The target is the Clp protease protein ClpS: MVRTKVCKISSTNPSENPQIEEEVSVLADKEHEIILYNDDVNTFDHVIACLVKICEHSLMQAEQCAYLVHFTGKCAVKSGSIEFLTPRCAALLEEGLSAEIV

The starting minibinder is: MSEEELEFVALMVLALSNFRKTIDGVLEGFIREGMSLEETIRKLEKEMEFHSNQRAQLIDAMREKARAQ

A model of the two together, with the target as the first chain:
Amino acid sequence: MVRTKVCKISSTNPSENPQIEEEVSVLADKEHEIILYNDDVNTFDHVIACLVKICEHSLMQAEQCAYLVHFTGKCAVKSGSIEFLTPRCAALLEEGLSAEIV
Amino acid sequence: MSEEELEFVALMVLALSNFRKTIDGVLEGFIREGMSLEETIRKLEKEMEFHSNQRAQLIDAMREKARAQ
Repeated sequence: MVRTKVCKISSTNPSENPQIEEEVSVLADKEHEIILYNDDVNTFDHVIACLVKICEHSLMQAEQCAYLVHFTGKCAVKSGSIEFLTPRCAALLEEGLSAEIV
Repeated sequence: MSEEELEFVALMVLALSNFRKTIDGVLEGFIREGMSLEETIRKLEKEMEFHSNQRAQLIDAMREKARAQ
């Protein structure tokens, strides 16, 4: 019963200190993205269905995202606040996809 | 032309084709199904934003591949 359902939040800034966060929180509204990563386990159809259902993409948008993930290895599939994205990223992980919030 | 370059071209063509089909569908809704002008504009703006984001990601990916060579 061990599954990786918890979304990871990545921070890659070398200066992830409070002074940057204070200014960003006033200006940037803490916008984040869910990044979907390519894997060889899930079918195109499954990925597409998840993007339609969880990220609310149209069928064509989801197909395009799936191809982009396949070609480039990753695709930013949804933007929003941490609170908005966390349940959606968790849902993607529950479906067996490789995703994280950045 | 490499396989990666062919895939890039194919993905750009797909993105343009999907954008055209989606815009046509939104305009059909306005013309034939009584969608309001306000709703039509909103849908067009959302599709333009999605398409612009997708193209930017494709171009960034190609730039990364070019640097790795």

Every statement about binding derives from a prediction, and structures and outcomes alike are computed rather than measured.

The first mutant carries L14→Y + A56→N. In binder helix 1, L14 rests against target Y67, while A56 in helix 2 has no lasting partner. When these mutations enter the binder, predicted affinity rises, and the mutant becomes the parent sequence. Y14 keeps target Y67, adds Q64 and hydrogen-bonds to E63. Since N56 stays out of contact, the tyrosine's reach and hydroxyl are the likelier cause, although neither mutation is tested alone.

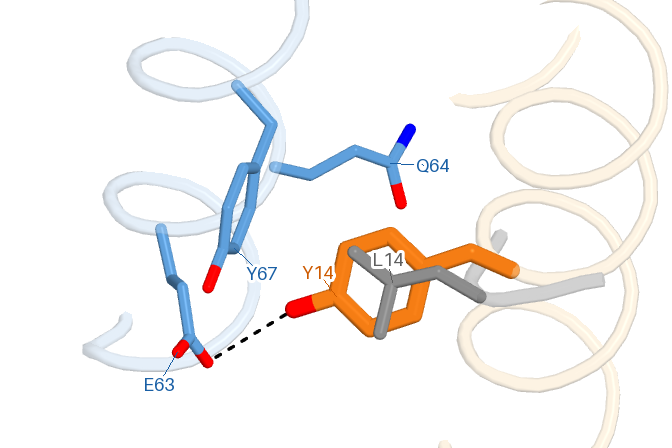
L14→Y, with the old side chain gray, the new one orange and target E63, Q64 and Y67 blue. Dashes in these pictures mark polar contacts in a single prediction; only those that persist from model to model count as bonds in the text.

E7→Y + L11→M alters two helix 1 residues that lie against target F71, with L11 also meeting target L68. Their predicted effect is to weaken binding, so the parent sequence stands. Both replacements keep those contacts, and M11 adds target Y67, which leaves the loss unexplained.

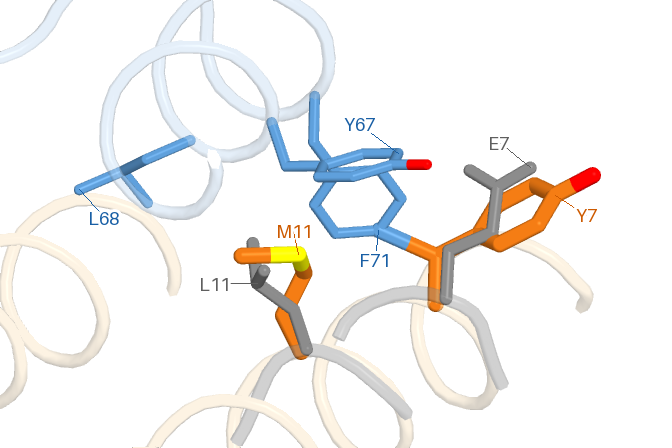
E7→Y + L11→M beside target Y67, L68 and F71.

Y14→T + F50→L replaces the binder's tyrosine at target E63, Q64 and Y67 and its helix 2 phenylalanine at target H57, Q61 and C65. Once the pair is introduced, the modelled interaction weakens sharply, and the binder cannot be placed reliably. Smaller side chains probably fail to fill the space of the two rings, though either mutation could dominate.

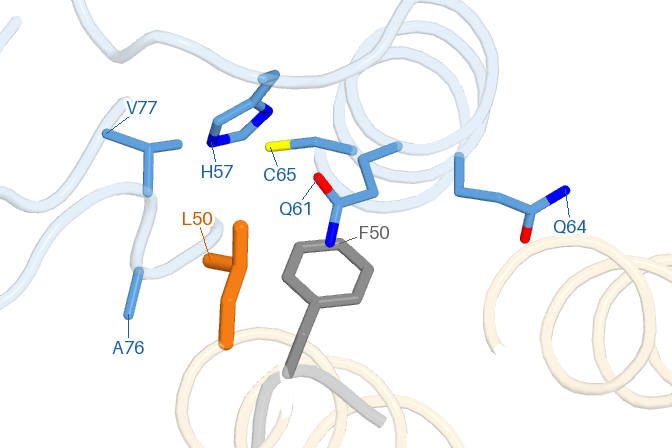
F50→L among target H57, Q61, Q64, C65, A76 and V77.

Y14→I + N18→L + Q54→A changes three binder residues around target Q64. Y14 lies against it, while N18 and Q54 hydrogen-bond to it; N18 also meets target M60. Judged against the parent sequence, this mutant's predicted hold is far looser. No dependable binding mode emerges, perhaps because so much packing and hydrogen bonding is removed at once.

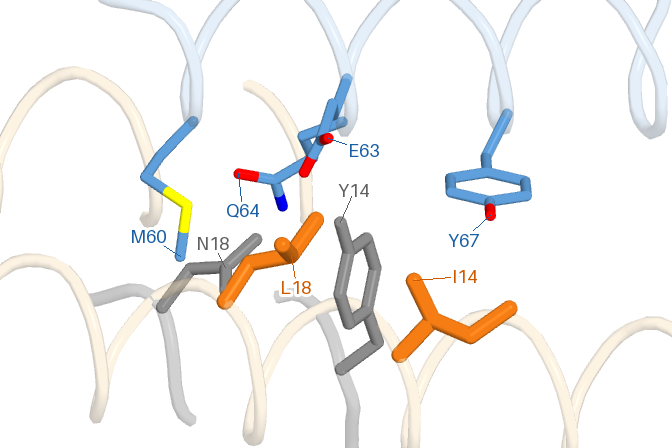
Y14→I + N18→L near target M60, E63, Q64 and Y67.

In A15→E + E49→Q + F50→H, the original A15 grazes target Q64, E49 sits near the like charge of target E31, and F50 covers target H57, Q61 and C65. With these mutations in the binder, computed affinity falls steeply and its placement becomes uncertain. Any relief of charge repulsion seems outweighed by the more polar ring at 50, the new charge at 15, or both.

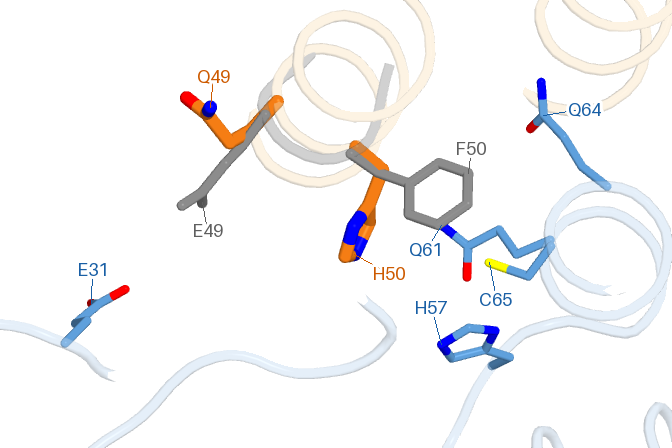
E49→Q + F50→H with target E31, H57, Q61, Q64 and C65.

Q54→L exchanges the helix 2 glutamine that hydrogen-bonds to target Q64. What it does to predicted binding is weaken it. L54 nestles against target Q64 and L68 but cannot supply the hydrogen bond, and binder N18 also trades its bond to Q64 for simple packing. In this background, the added nonpolar contact apparently does not repay those losses.

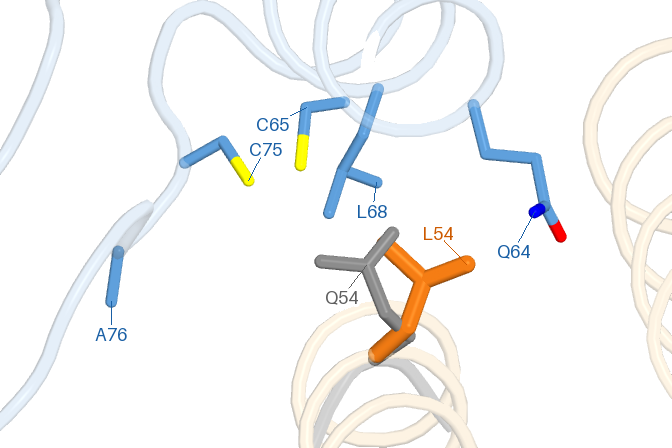
Q54→L facing target Q64, C65, L68, C75 and A76.

A15→M lengthens a helix 1 residue that only brushes target Q64. Once it is introduced, the modelled interaction strengthens, and M15 joins the parent sequence. The methionine settles against target Q64, and binder E4 and M62 gain contact with target F71, although F50 loses target H57. A flexible nonpolar chain plausibly fills room that alanine leaves empty.

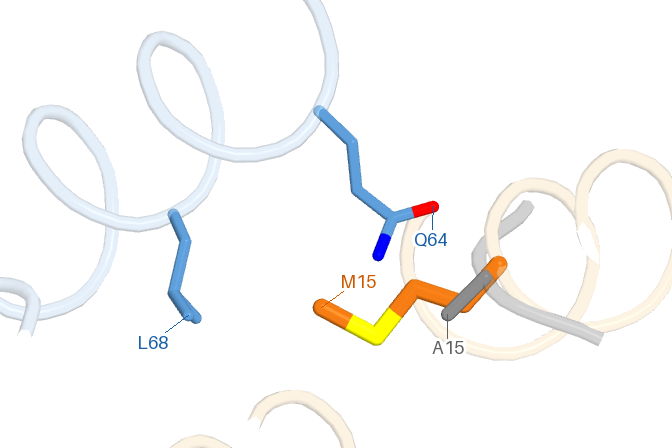
A15→M next to target Q64 and L68.

Y14→D + M15→K + Q54→W replaces three binder residues touching target Q64, including the hydrogen-bonding Q54 and the tyrosine that also engages target E63 and Y67. Relative to the parent sequence, the expected hold is much looser, with no trustworthy model of the complex. Aspartate may repel target E63 and tryptophan may crowd the interface, but the effects cannot be separated.

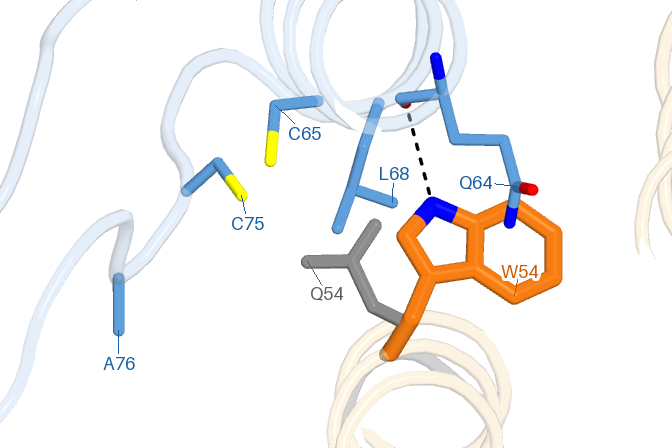
Q54→W with target Q64, C65, L68, C75 and A76.

E7→R + F50→K + Q54→D alters the binder's contacts with target F71, with Q61 and C65, and with Q64, respectively. When all three are made, predicted affinity drops greatly. The binder finds no convincing position, possibly because charges at 50 and 54 would be costly to shield from water.

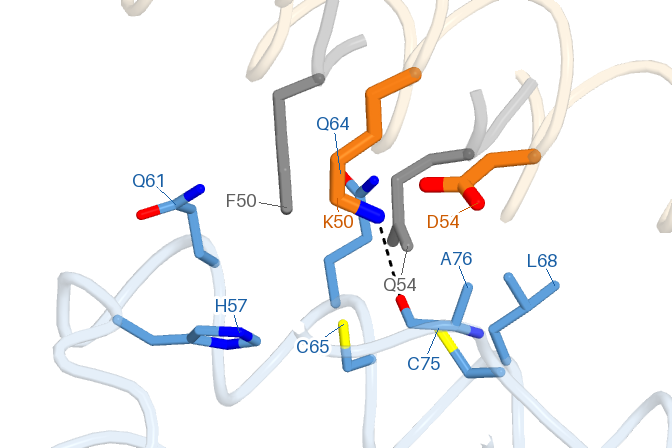
F50→K + Q54→D near target H57, Q61, Q64, C65, L68, C75 and A76.

F8→G + M15→Y acts on helix 1, where F8 leans on target F71 and M15 on target Q64. The computed effect is to weaken binding severely. Y15 retains target Q64 and hydrogen-bonds to its backbone, but G8 scarcely reaches F71. Despite some gains elsewhere, binder E4, L11 and Y14 lose target F71, L68 and Q64, respectively. Glycine may destabilize the helix, or the rigid tyrosine may displace its neighbors.

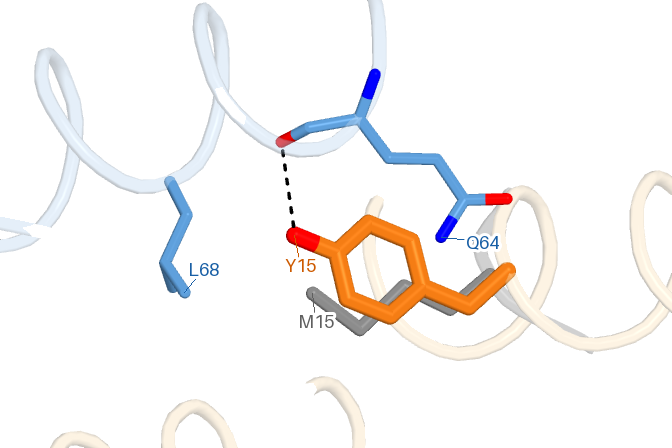
M15→Y beside target Q64 and L68.

K46→E + Q54→N + L58→S falls in helix 2, where K46 has no regular partner, Q54 bonds to target Q64, and L58 covers target L68 and F71. Once these mutations are present, the predicted interaction weakens. N54 preserves the hydrogen bond and meets target L68, but S58 merely skims target T72, and binder E4 and M62 leave target F71. Lost hydrophobic cover is a reasonable explanation.

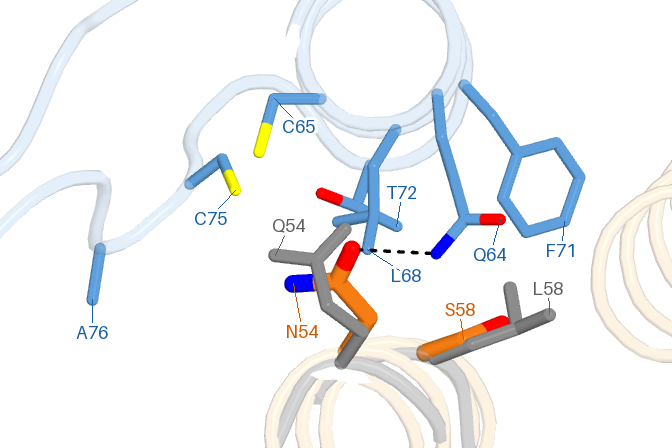
Q54→N + L58→S with target Q64, C65, L68, F71, T72, C75 and A76.

A10→G removes a helix 1 methyl group that makes no sustained contact with the target. The mutant's modelled hold is about as firm as that of the parent sequence, which is retained. G10 likewise has no partner, suggesting that this position matters little to the interface.

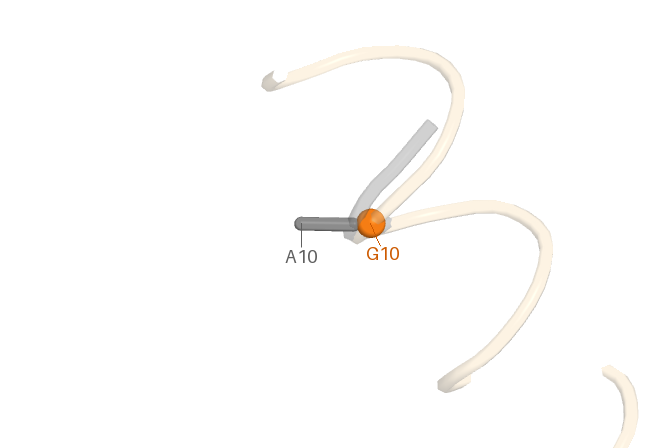
A10→G, with no target residue near enough to draw.

T22→A + Q54→L changes a helix 1 threonine at the edge of target M60 and the glutamine bonded to target Q64. When both are put into the binder, predicted affinity rises, and both pass into the parent sequence. A22 still only grazes target M60. L54 again meets target Q64 and L68, binder N18 again swaps its hydrogen bond for packing, and M15 loses target Q64. Because Q54→L alone was unfavorable earlier, its value may depend on M15 or A22, or the gain may come from T22→A itself. The contacts do not decide the matter.

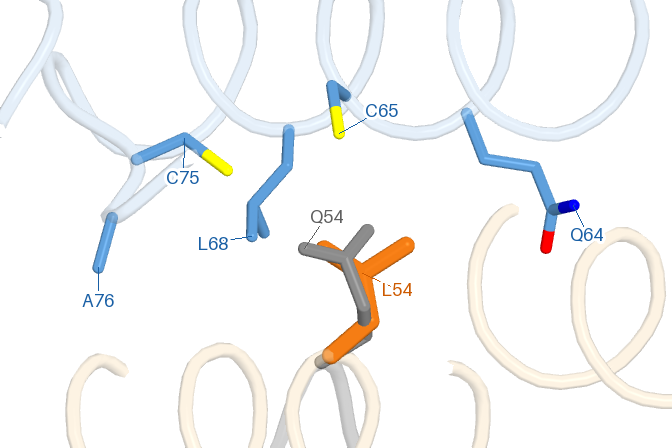
Q54→L among target Q64, C65, L68, C75 and A76.

F8→L + R20→V + M35→V changes two helix 1 residues and a loop residue, none of which consistently touches the target in the current parent sequence. Their predicted effect is to strengthen binding, and all three are carried forward. L8 lightly brushes target F71 and T72, while the valines remain out of contact. So little changes at the interface that the contacts do not explain the gain.

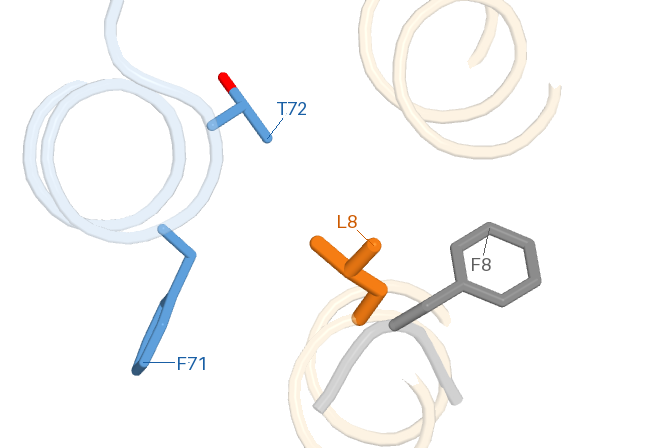
F8→L near target F71 and T72.

F50→Q exchanges only the binder ring lying across target H57, Q61 and C65. Once it is introduced, the computed interaction weakens greatly. Q50 makes just a glancing contact with target Q61. Binder K21 loses target M60 and L54 loses target L68, although N18 recovers its original contacts. This isolated mutation suggests that the site needs a large nonpolar ring, consistent with the earlier mutants bearing leucine, histidine or lysine here.

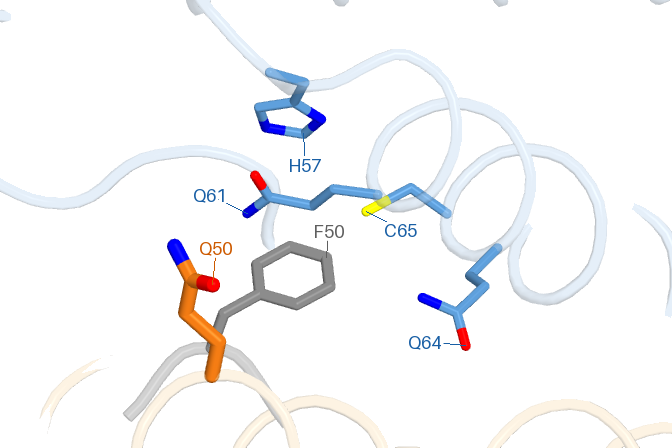
F50→Q facing target H57, Q61, Q64 and C65.

In L11→F + A22→S + N53→S, the original L11 sits against target Y67 and L68, while A22 skims target M60 and N53 skims target E33 and A76. Compared with the parent sequence, the predicted hold is far looser. F11 adds target Q64 and F71, yet binder M15 and L54 lose target L68, and K21 and S22 are out of touch with target M60. The bulkier ring may prop the surfaces apart, though the serines could also contribute.

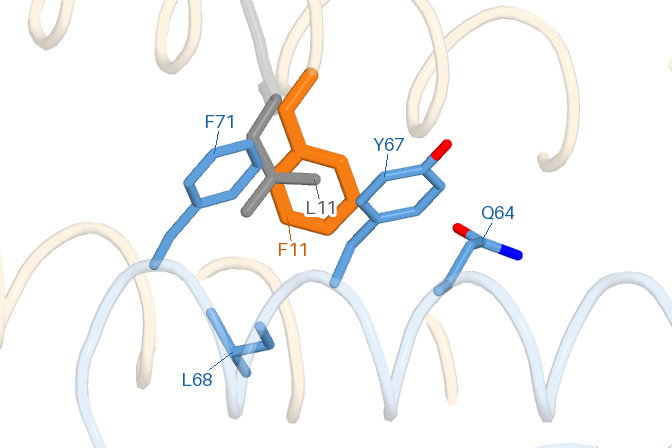
L11→F with target Q64, Y67, L68 and F71.

F50→V + L54→E replaces the binder's ring at target H57, Q61 and C65 and its leucine at target Q64 and L68. With this pair in place, expected affinity falls sharply, and the binding geometry is unresolved. Valine is probably too short to stand in for the ring, while glutamate would bring charge beside the nonpolar target L68.

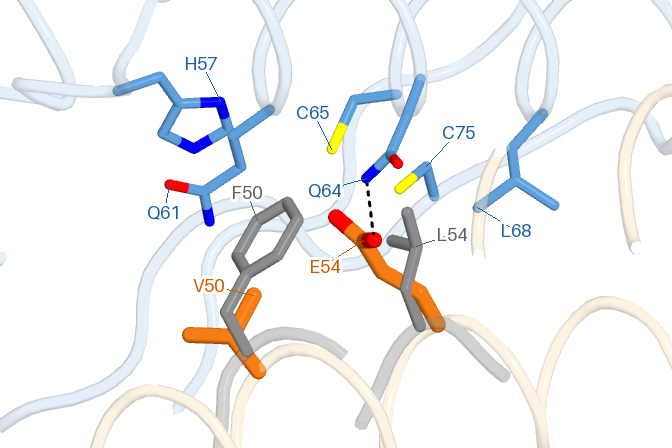
F50→V + L54→E near target H57, Q61, Q64, C65, L68 and C75.

Q57→S shortens a helix 2 glutamine that lies along target L68 and A76 and hydrogen-bonds to the A76 backbone. What this does to modelled binding is weaken it drastically. S57 retains only a faint contact with target L68. Serine can form hydrogen bonds, but it apparently lacks the length to make this one or to reproduce the packing.

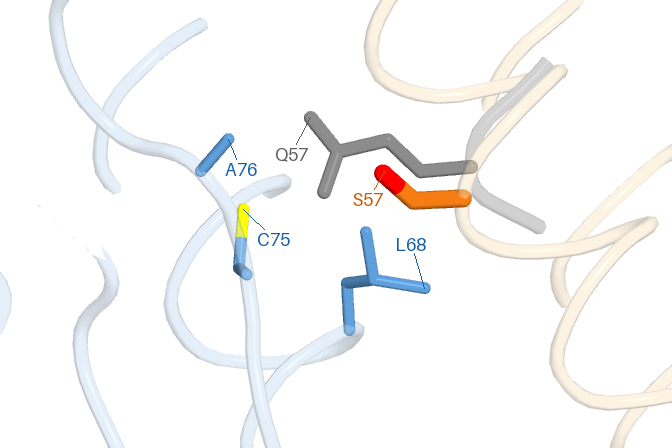
Q57→S beside target L68, C75 and A76.

E7→F + K21→L + A22→W changes helix 1, where E7 meets target F71, K21 rests on target M60, and A22 just reaches that methionine. Once these mutations are introduced, the predicted interaction becomes far weaker. F7 keeps target F71, L21 hardly meets target M60, and W22 finds no stable partner. Binder M15, N18 and E47 gain contacts, so the contacts explain the size of the loss poorly, though giving up lysine's reach may play a part.

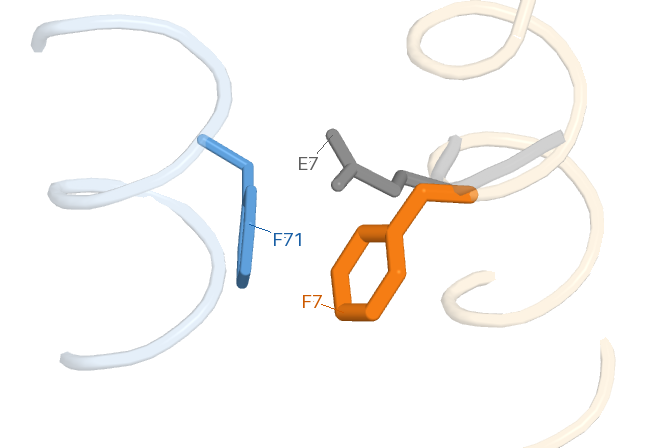
E7→F next to target F71.

The best design overall combines F8→L + L14→Y + A15→M + R20→V + T22→A + M35→V + Q54→L + A56→N. It is predicted to bind far better than the starting design, through a confidently modelled interface.

Its sequence is: MSEEELELVALMVYMLSNFVKAIDGVLEGFIREGVSLEETIRKLEKEMEFHSNLRNQLIDAMREKARAQ

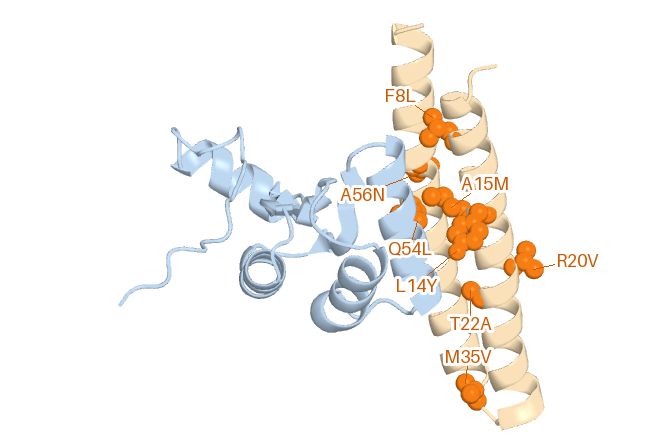
The final complex, with the target pale blue, the binder pale orange and side chains that differ from the start as orange spheres.

The predictions favor a binder that lays two helices over the target helix running from M60 to T72. The clearest requirements, each isolated by a single mutation, lie in binder helix 2: a large nonpolar ring at 50 against target H57, Q61 and C65, and a glutamine at 57 long enough to hydrogen-bond to the target A76 backbone. Binder leucines at 11 and 58 and a flexible methionine at 15 gather around target L68. Leucine at 54 joins them, but is favored only in a background that includes M15 and A22. Tyrosine at 14 appears to suit target E63, Q64 and Y67 by combining packing with a hydrogen bond, while binder E7, K21 and A61 cover target F71, M60 and T72 at the margins.

The predictions disfavor replacing binder F50 or shortening Q57. Less certainly, because the evidence comes from combined mutations, they also disfavor charge at 15 or 54, smaller residues at 14 or 58, and aromatic rings at 7, 11 or 15. Extra bulk alone is a poor guide, since several mutants gain contacts while losing predicted affinity.